Side-chain swaps at the interface between a nanobody and an S4 domain protein

The target is an S4 domain protein from Eubacteriales, possibly one domain of a longer chain. Its binding site consists mostly of loops, with adjoining helix and strand residues.

Target sequence: MKEVKRVFIDTDFIKLDNLLKLGGIVQTGGQAKVMIQNGEVTLNGYTCEMRNKKIKNGDKVETPNHIIEVYYK

Starting nanobody sequence: QVQLVESGGGLVQAEGSLRLSCLVSGDLFSRRSVGWYRQAPGKQREFVARIGSSGNTYYADSVRGRFTISKDNSKKTLYLQMGSLQPEDTAVYYCRLLGPDSYWGQGTQVTVSS

Structure prediction before any mutation:
């Protein structure tokens, strides 16, 4: 069962690569880029290969070891 | 459960063509990136091509211009049209459904004779 991380943002969106860093999934933008472009990440069940994809309130991002749920503050 | 079944492999002469197919069961096909990988004897499995849920395609440099990836969501089938085949393309070709929990087919052998 994957660990669920809840991330709260005070902006309209966060870019996917920044979300992965903010959530502690990766340490650098380069690591985020590799994970995303290798097809290891889904957004709401769809593989997302765009590191600059805008992630908003209610979105669910799945990675190999974590699920990130995004909420507005 | 997701199952991937490749077909279309075989023996072909250099400069020949071959079309691989991969039938994917379950509901994930249209939502996931899907792709082809290959493994030659004594080598690690390597990326060949993939196509995203939005239709974007990506190719390894070694096959760009010779191979074309495509898919049909209604038939849940992934294709690889391989042209200008060379002996170096000899490998077992695997279909993959990408994601945080990837799935692989059992592979189909492609052999290119000189």
């Amino acid at each position: 069962m994957k660990e669920v991380k809840r991330v709260f943002i005070d902006t309209d969106f966060i870019k996917l690569d920044n979300l992965l860093k903010l959530g502690g999934i990766v340490q650098t933008g380069g690591q985020a880029k590799v994970m995303i472009q290798n097809g290891e990440v889904t957004l709401n069940g769809y593989t997302c290969e765009m590191r600059n994809k805008k992630i908003k309130n209610g979105d669910k991002v799945e990675t190999p070891n974590h699920i990130i749920e995004v909420y507005y503050k | 459960q997701v199952q991937l079944v490749e077909s279309g492999g075989g023996l072909v002469q250099a400069e020949g063509s071959l079309r691989l197919s991969c039938l994917v069961s379950g509901d994930l096909f249209s939502r996931r990136s899907v792709g082809w990988y290959r493994q030659a004897p004594g080598k690690q499995r390597e990326f060949v091509a993939r196509i995203g849920s939005s239709g974007n395609t990506y190719y390894a440099d070694s096959v760009r211009g010779r191979f074309t990836i495509s898919k049909d969501n209604s038939k849940k089938t992934l294709y690889l049209q391989m042209g200008s085949l060379q002996p170096e393309d000899t490998a077992v070709y695997y279909c993959r459904l990408l994601g945080p929990d990837s799935y692989w087919g059992q592979g189909t052998q492609v052999t290119v004779s000189s």

Residues are numbered sequentially along each chain, not by an antibody scheme. On the target, the site takes in helical Gln37 and Asn38, loop residues from Gly39 to Glu49, and Glu62 and Thr63 on a strand, followed by Pro64. The binder meets it with its three binding loops, CDR1, CDR2 and CDR3. All structures and binding outcomes here are computed, and none is measured. Each variant is made from and compared with the reference, the best design so far, which is initially the starting nanobody.

1. The first swap is Ser33 to Gln in CDR1. The serine rests against target Thr47, hydrogen-bonds to it through the binder backbone, and also bonds to target Glu49. This variant is predicted to bind far less tightly than the reference. It has no reliable modelled pose, so its contacts are unknown; the longer side chain may not fit among its present neighbours.

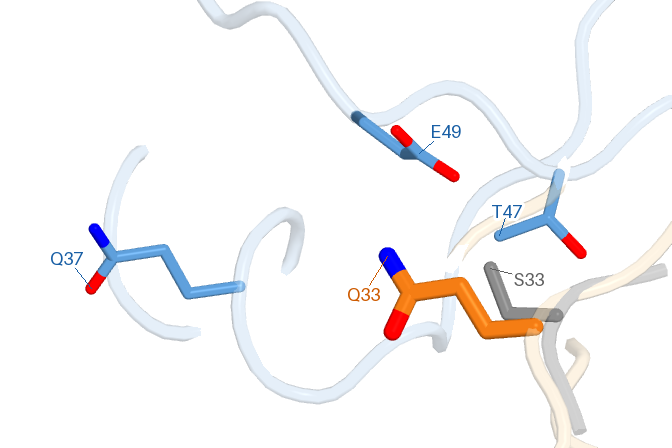
Ser33 to Gln near target Gln37, Thr47 and Glu49, with the old side chain gray, the new one orange and target residues blue. In every panel, a dashed line is a polar contact in that particular model; the description keeps to bonds found in a majority of the models.

2. Arg32 to Ser and Ser33 to Val change adjacent CDR1 residues, the first lying against target Thr42 and the second bonding to target Thr47 and Glu49. For predicted binding, the pair is strongly detrimental. No dependable complex emerges. Serine may be too short to cover Thr42, and valine has no hydroxyl to offer Glu49, but these effects cannot be separated here.

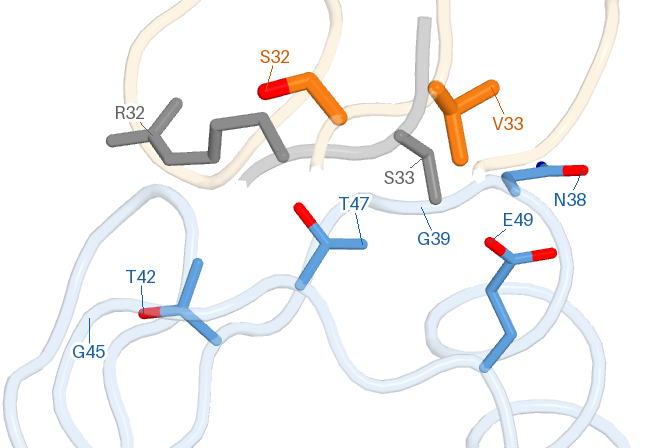
Arg32 to Ser and Ser33 to Val, with target Thr42, Thr47 and Glu49.

3. Arg31 to Tyr in CDR1 is combined with Ser53 to Arg in CDR2. Arg31 lies against target Tyr46 and pairs backbone to backbone with target Thr47, while Ser53 only grazes both. In the modelled complex, the variant binds much less favorably than the reference. Its placement is uncertain, and either bulky replacement could crowd the surface around Tyr46.

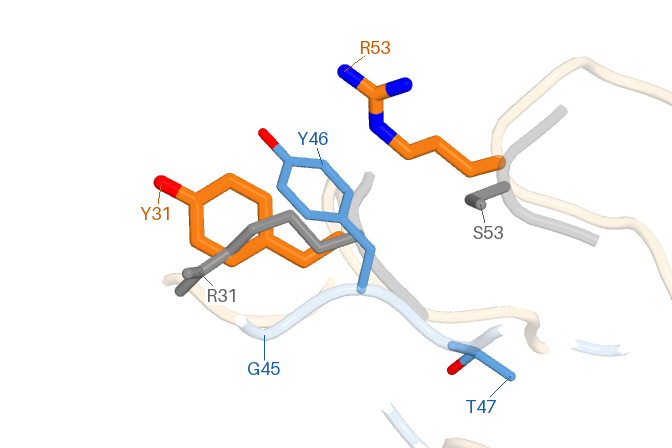
Arg31 to Tyr and Ser53 to Arg, with target Gly45, Tyr46 and Thr47.

4. Arg32 to His alters the CDR1 residue that contacts target Thr42. The variant is predicted to bind more tightly and becomes the reference. His32 keeps Thr42 and also reaches target Thr47. Binder Ser33 exchanges its packing against Thr47 for a further hydrogen bond to it, while binder Pro100 loses contact with target Pro64. The compact ring probably fits between the threonines better than a long, flexible arginine.

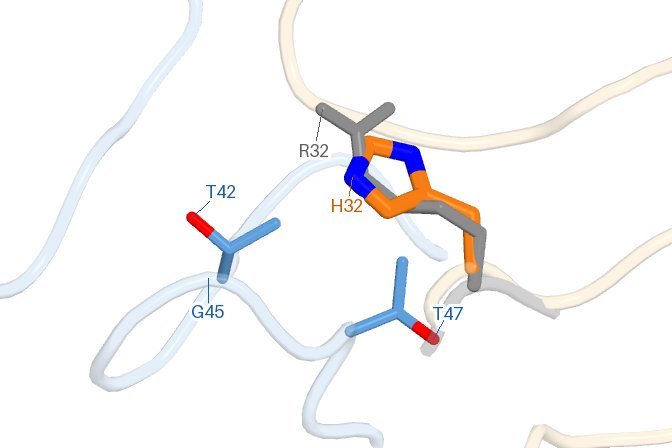
Arg32 to His, with target Thr42, Gly45 and Thr47.

5. Ser33 to Gln is now made alongside His32, replacing a serine that hydrogen-bonds to target Thr47 and Glu49. The swap is computed to be highly detrimental to binding. Again the binder cannot be placed reliably, which suggests that His32 alone does not make room for glutamine next door.

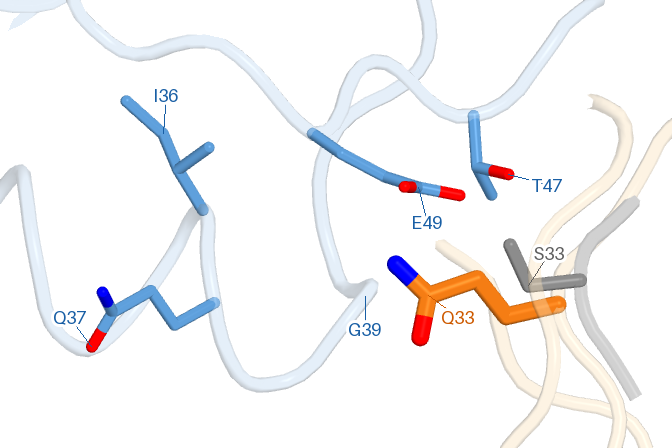
Ser33 to Gln, with target Gln37, Thr47 and Glu49.

6. Arg96 to Ile and Pro100 to Gln both fall in CDR3. Arg96 just brushes target Asn38, whereas Pro100 sits against target Glu40, Thr42, Glu62 and Thr63. Modelled with the target, this variant binds far less favorably than the reference, and no clear pose results. Losing the rigid proline ring may loosen both the loop and its packing, although the arginine swap could also be responsible.

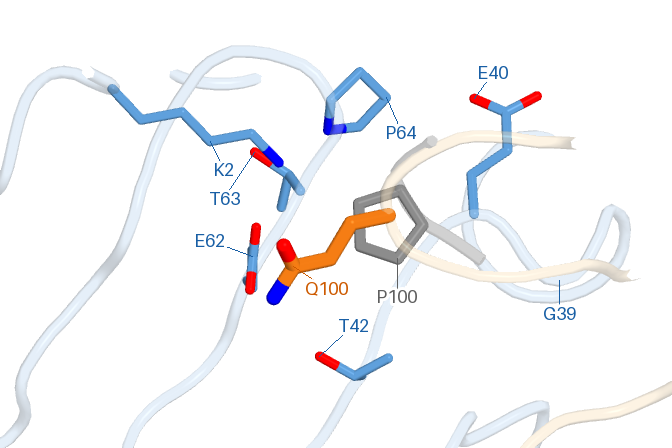
Pro100 to Gln, laid onto the earlier design's pose, with target Glu40, Thr42, Glu62 and Thr63.

7. Ser53 to Asp puts a negative charge on a CDR2 residue in marginal contact with target Tyr46. The variant is expected to bind about as tightly as the reference, so serine stays. Aspartate makes fuller contact with the tyrosine, but the cost of partly shielding its charge from water may cancel any benefit.

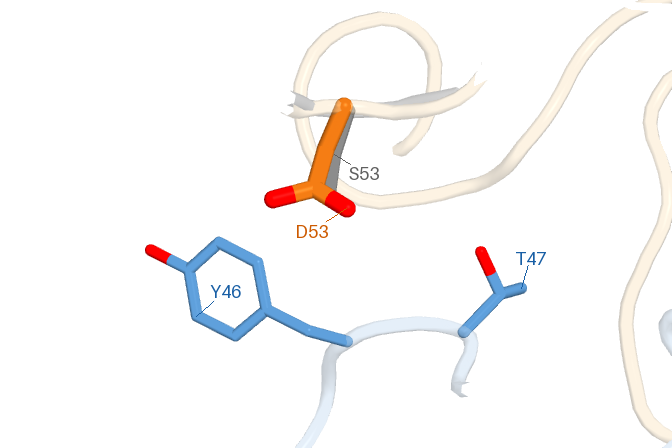
Ser53 to Asp, with target Tyr46 and Thr47.

8. His32 to Arg is paired with Leu98 to Tyr in CDR3. The histidine touches target Thr42 and Thr47, and the leucine rests on target Gly39. For predicted binding, the combination is detrimental. Tyr98 adds contact with target Asn38, but Arg32 reaches only Thr42, and binder Ser33 trades its added hydrogen bond to Thr47 for packing. Undoing the histidine's gain plausibly explains the decline, leaving the tyrosine's own effect unclear.

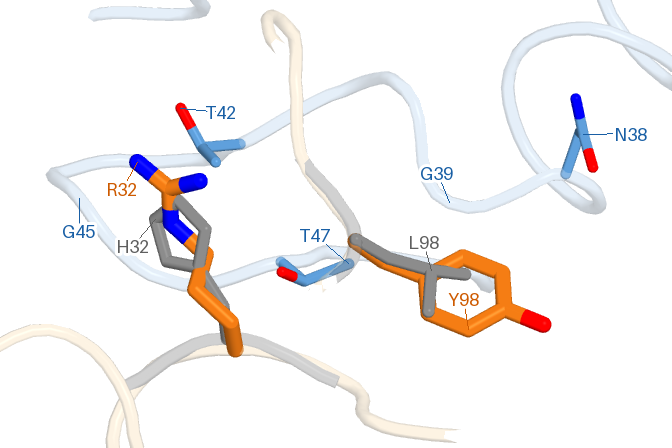
His32 to Arg and Leu98 to Tyr, with target Asn38, Gly39, Thr42 and Thr47.

9. His32 to Asn replaces the ring lying against target Thr42 and Thr47 with a small amide. In the computed complex, the variant binds much less favorably than the reference and has no trustworthy pose. Since both histidine and arginine support a defined interface, asparagine may simply offer too little surface to Thr42.

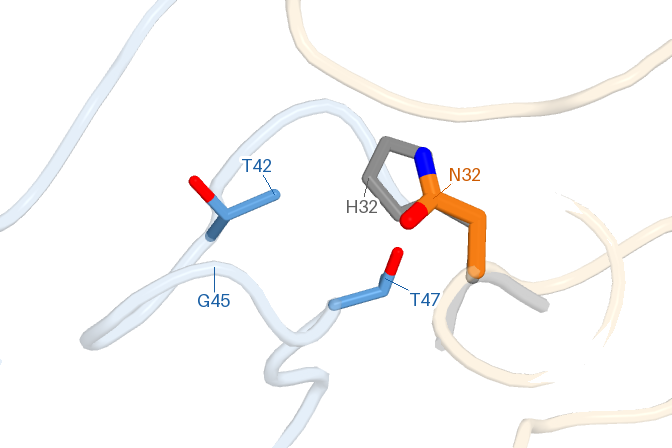
His32 to Asn, with target Thr42, Gly45 and Thr47.

10. Ser33 to Val, this time alone, changes the binder residue that hydrogen-bonds to target Thr47 and Glu49. Predicted binding is far weaker than that of the reference. The new contacts cannot be assigned, but valine's side chain forms no hydrogen bonds and would probably leave the Glu49 carboxylate facing a nonpolar group.

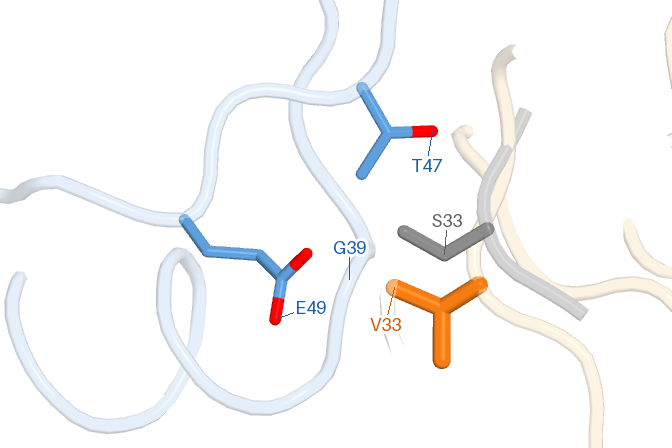
Ser33 to Val, with target Gly39, Thr47 and Glu49.

11. Arg96 to Gln shortens and neutralizes a CDR3 side chain that only skims target Asn38. The swap is predicted to be severely detrimental, and the binder's position is unresolved. So faint a contact does not explain so large a loss. Arginine may support the loop's shape or complement the acidic residues of the site.

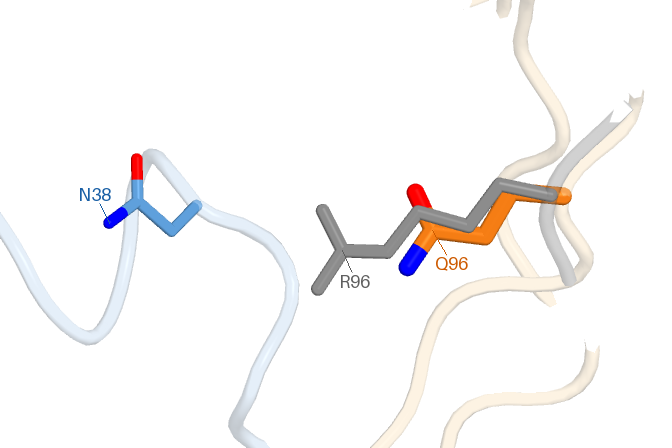
Arg96 to Gln, with target Asn38.

12. Ser53 to Pro in CDR2 accompanies Gly99 to His in CDR3. The serine lightly touches target Tyr46, and the glycine forms a backbone-to-backbone hydrogen bond with target Gly39. As modelled, the variant binds far less favorably than the reference, without a credible pose. A side chain at position 99 may obstruct the close approach of the backbones, or proline may distort CDR2.

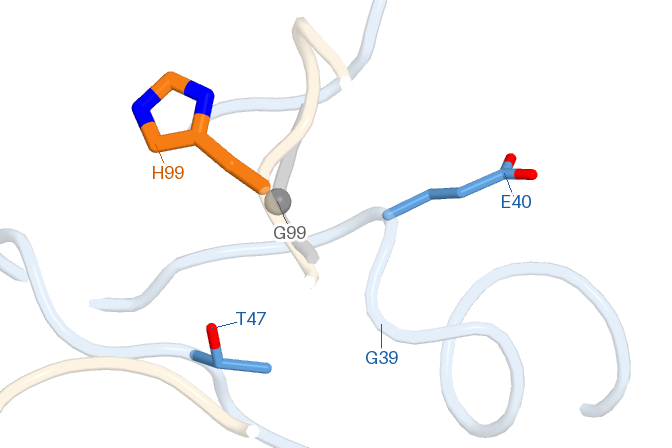
Gly99 to His, with target Gly39, Glu40 and Thr47.

13. Arg50 to Tyr changes a CDR2 residue that lies against target Glu49 and forms a salt bridge with it. This variant is predicted to bind much less tightly than the reference. Its contacts are undetermined, but a rigid, neutral ring may be a poor substitute for a flexible, positive side chain beside the glutamate.

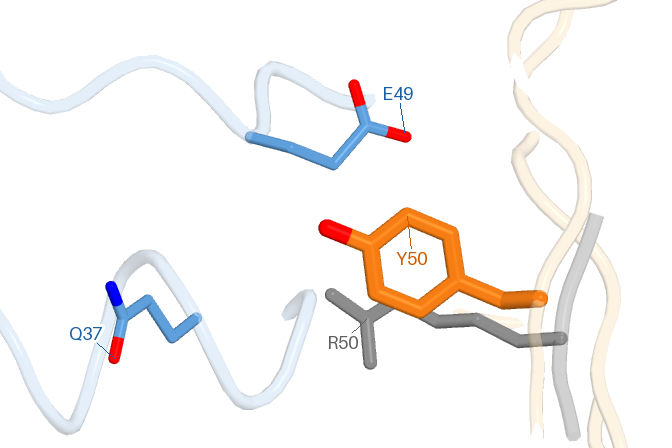
Arg50 to Tyr, with target Gln37 and Glu49.

14. Ser33 to Thr is combined with Leu98 to Ala. The serine bonds to target Thr47 and Glu49, and the leucine contacts target Gly39. For predicted binding, the pair is beneficial, and both swaps join His32 in the reference. Thr33 preserves the hydrogen bonds, Ala98 still meets Gly39, and binder Arg96 now bonds to the backbone of target Asn38. Threonine may hold its hydroxyl more steadily, or alanine may let CDR3 settle closer; neither swap is tested alone.

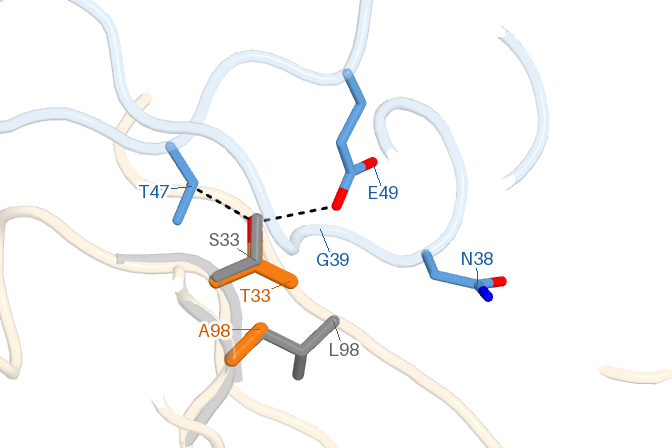
Ser33 to Thr and Leu98 to Ala, with target Asn38, Gly39, Thr47 and Glu49.

15. His32 to Arg comes with Ala98 to Tyr, where the histidine spans target Thr42 and Thr47 and the alanine touches target Gly39. In the modelled complex, the variant binds far less favorably than the reference. Arg32 misses Thr47, and binder Thr33 exchanges a hydrogen bond to it for packing. Tyr98 touches only Gly39, while binder Pro100 regains target Pro64. The drop is larger than in variant 8, perhaps because tyrosine now displaces a better-suited small residue.

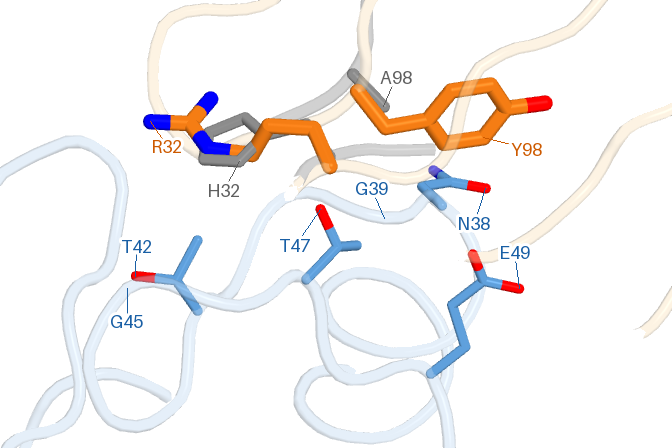
His32 to Arg and Ala98 to Tyr, with target Gly39, Thr42 and Thr47.

16. Thr33 to Gln and Arg50 to Lys both change partners of target Glu49. The threonine hydrogen-bonds to it and to target Thr47, and the arginine supplies a salt bridge. The variant is predicted to bind more tightly and becomes the reference. Gln33 keeps the Glu49 bond and its backbone bond to Thr47, lies against Thr47, and reaches the backbone of target Gln37. Lys50 also bonds to that backbone, in place of the salt bridge. Binder Ser53 gains a bond to the Thr47 backbone, while binder Pro100 loses target Glu40. Glutamine fares badly in variants 1 and 5, so the smaller lysine may make room for it, although Ala98 could also contribute.

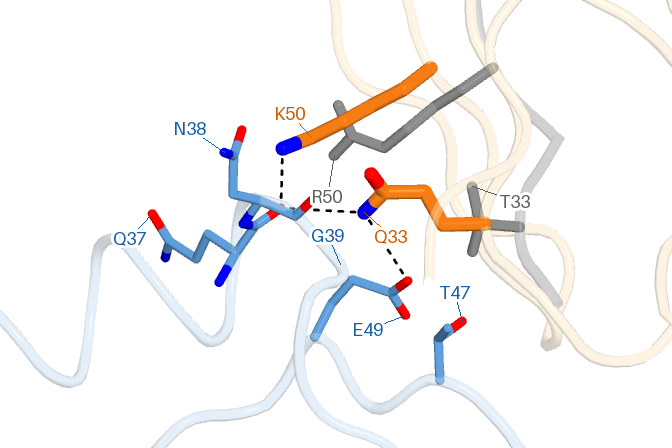
Thr33 to Gln and Arg50 to Lys, with target Gln37, Thr47 and Glu49.

17. Ser53 to Leu is paired with Pro100 to Phe. The serine bonds to the backbone of target Thr47, and the proline nestles against target Thr42, Glu62 and Thr63. Together the swaps are computed to be strongly detrimental to binding, leaving no reliable pose. Leucine cannot replace the hydroxyl, and phenylalanine may overfill the proline's space, so either could account for the loss.

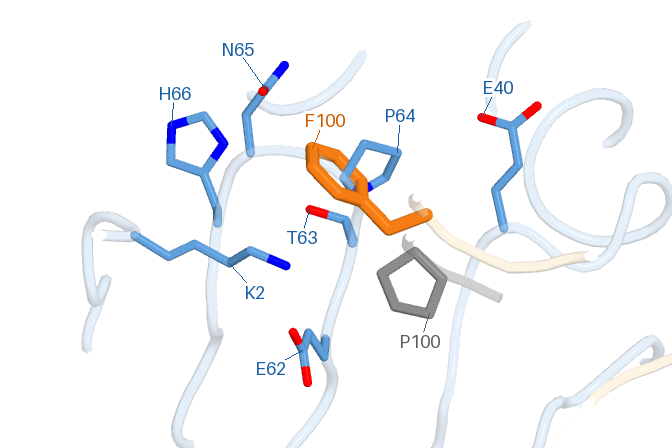
Pro100 to Phe, laid onto the earlier design's pose, with target Glu62, Thr63 and Pro64.

The best design overall is variant 16, which is predicted to bind far better than the starting nanobody and has a confidently modelled interface. Its net swaps are Arg32 to His, Ser33 to Gln, Arg50 to Lys and Leu98 to Ala.

Final sequence: QVQLVESGGGLVQAEGSLRLSCLVSGDLFSRHQVGWYRQAPGKQREFVAKIGSSGNTYYADSVRGRFTISKDNSKKTLYLQMGSLQPEDTAVYYCRLAGPDSYWGQGTQVTVSS

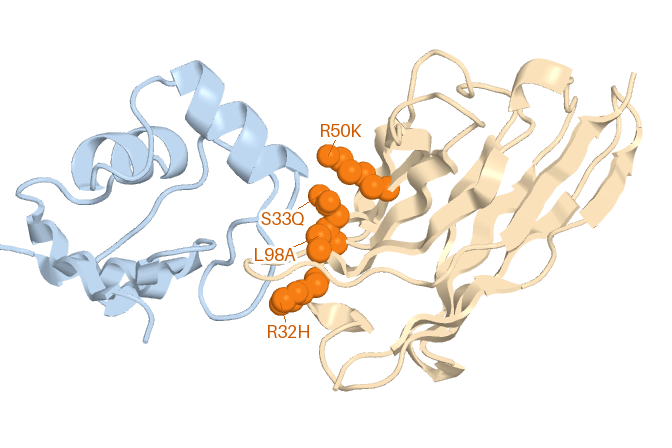
The whole final complex, with the target pale blue, the binder pale orange and side chains that differ from the start as orange spheres.

The predictions favor a binder that combines compact packing with hydrogen bonds, many of them to the target's backbone. In CDR1, Arg31 covers target Tyr46 and pairs with the backbone of target Thr47. Position 32 does best with histidine, which spans target Thr42 and Thr47. Position 33 calls for a polar side chain able to bond to target Glu49, and seems best chosen together with position 50: serine or threonine works beside arginine, whereas glutamine is favored only in the design carrying Lys50 and Ala98. A flexible, positive residue appears to suit position 50, even without a salt bridge.

Elsewhere on the binder, the predictions favor a small polar residue at 53, arginine at 96 near target Asn38, and alanine at 98 and glycine at 99 against target Gly39. Pro100 covers target Thr42, Glu62 and Thr63. The evidence for positions 31, 98, 99 and 100 comes only from paired swaps and is less certain. The clearest choices to avoid are asparagine at 32, valine at 33, glutamine at 33 with Arg50 and Leu98 still present, tyrosine at 50 and glutamine at 96. Every variant that puts an aromatic ring at positions 98 to 100 is also predicted to bind less well.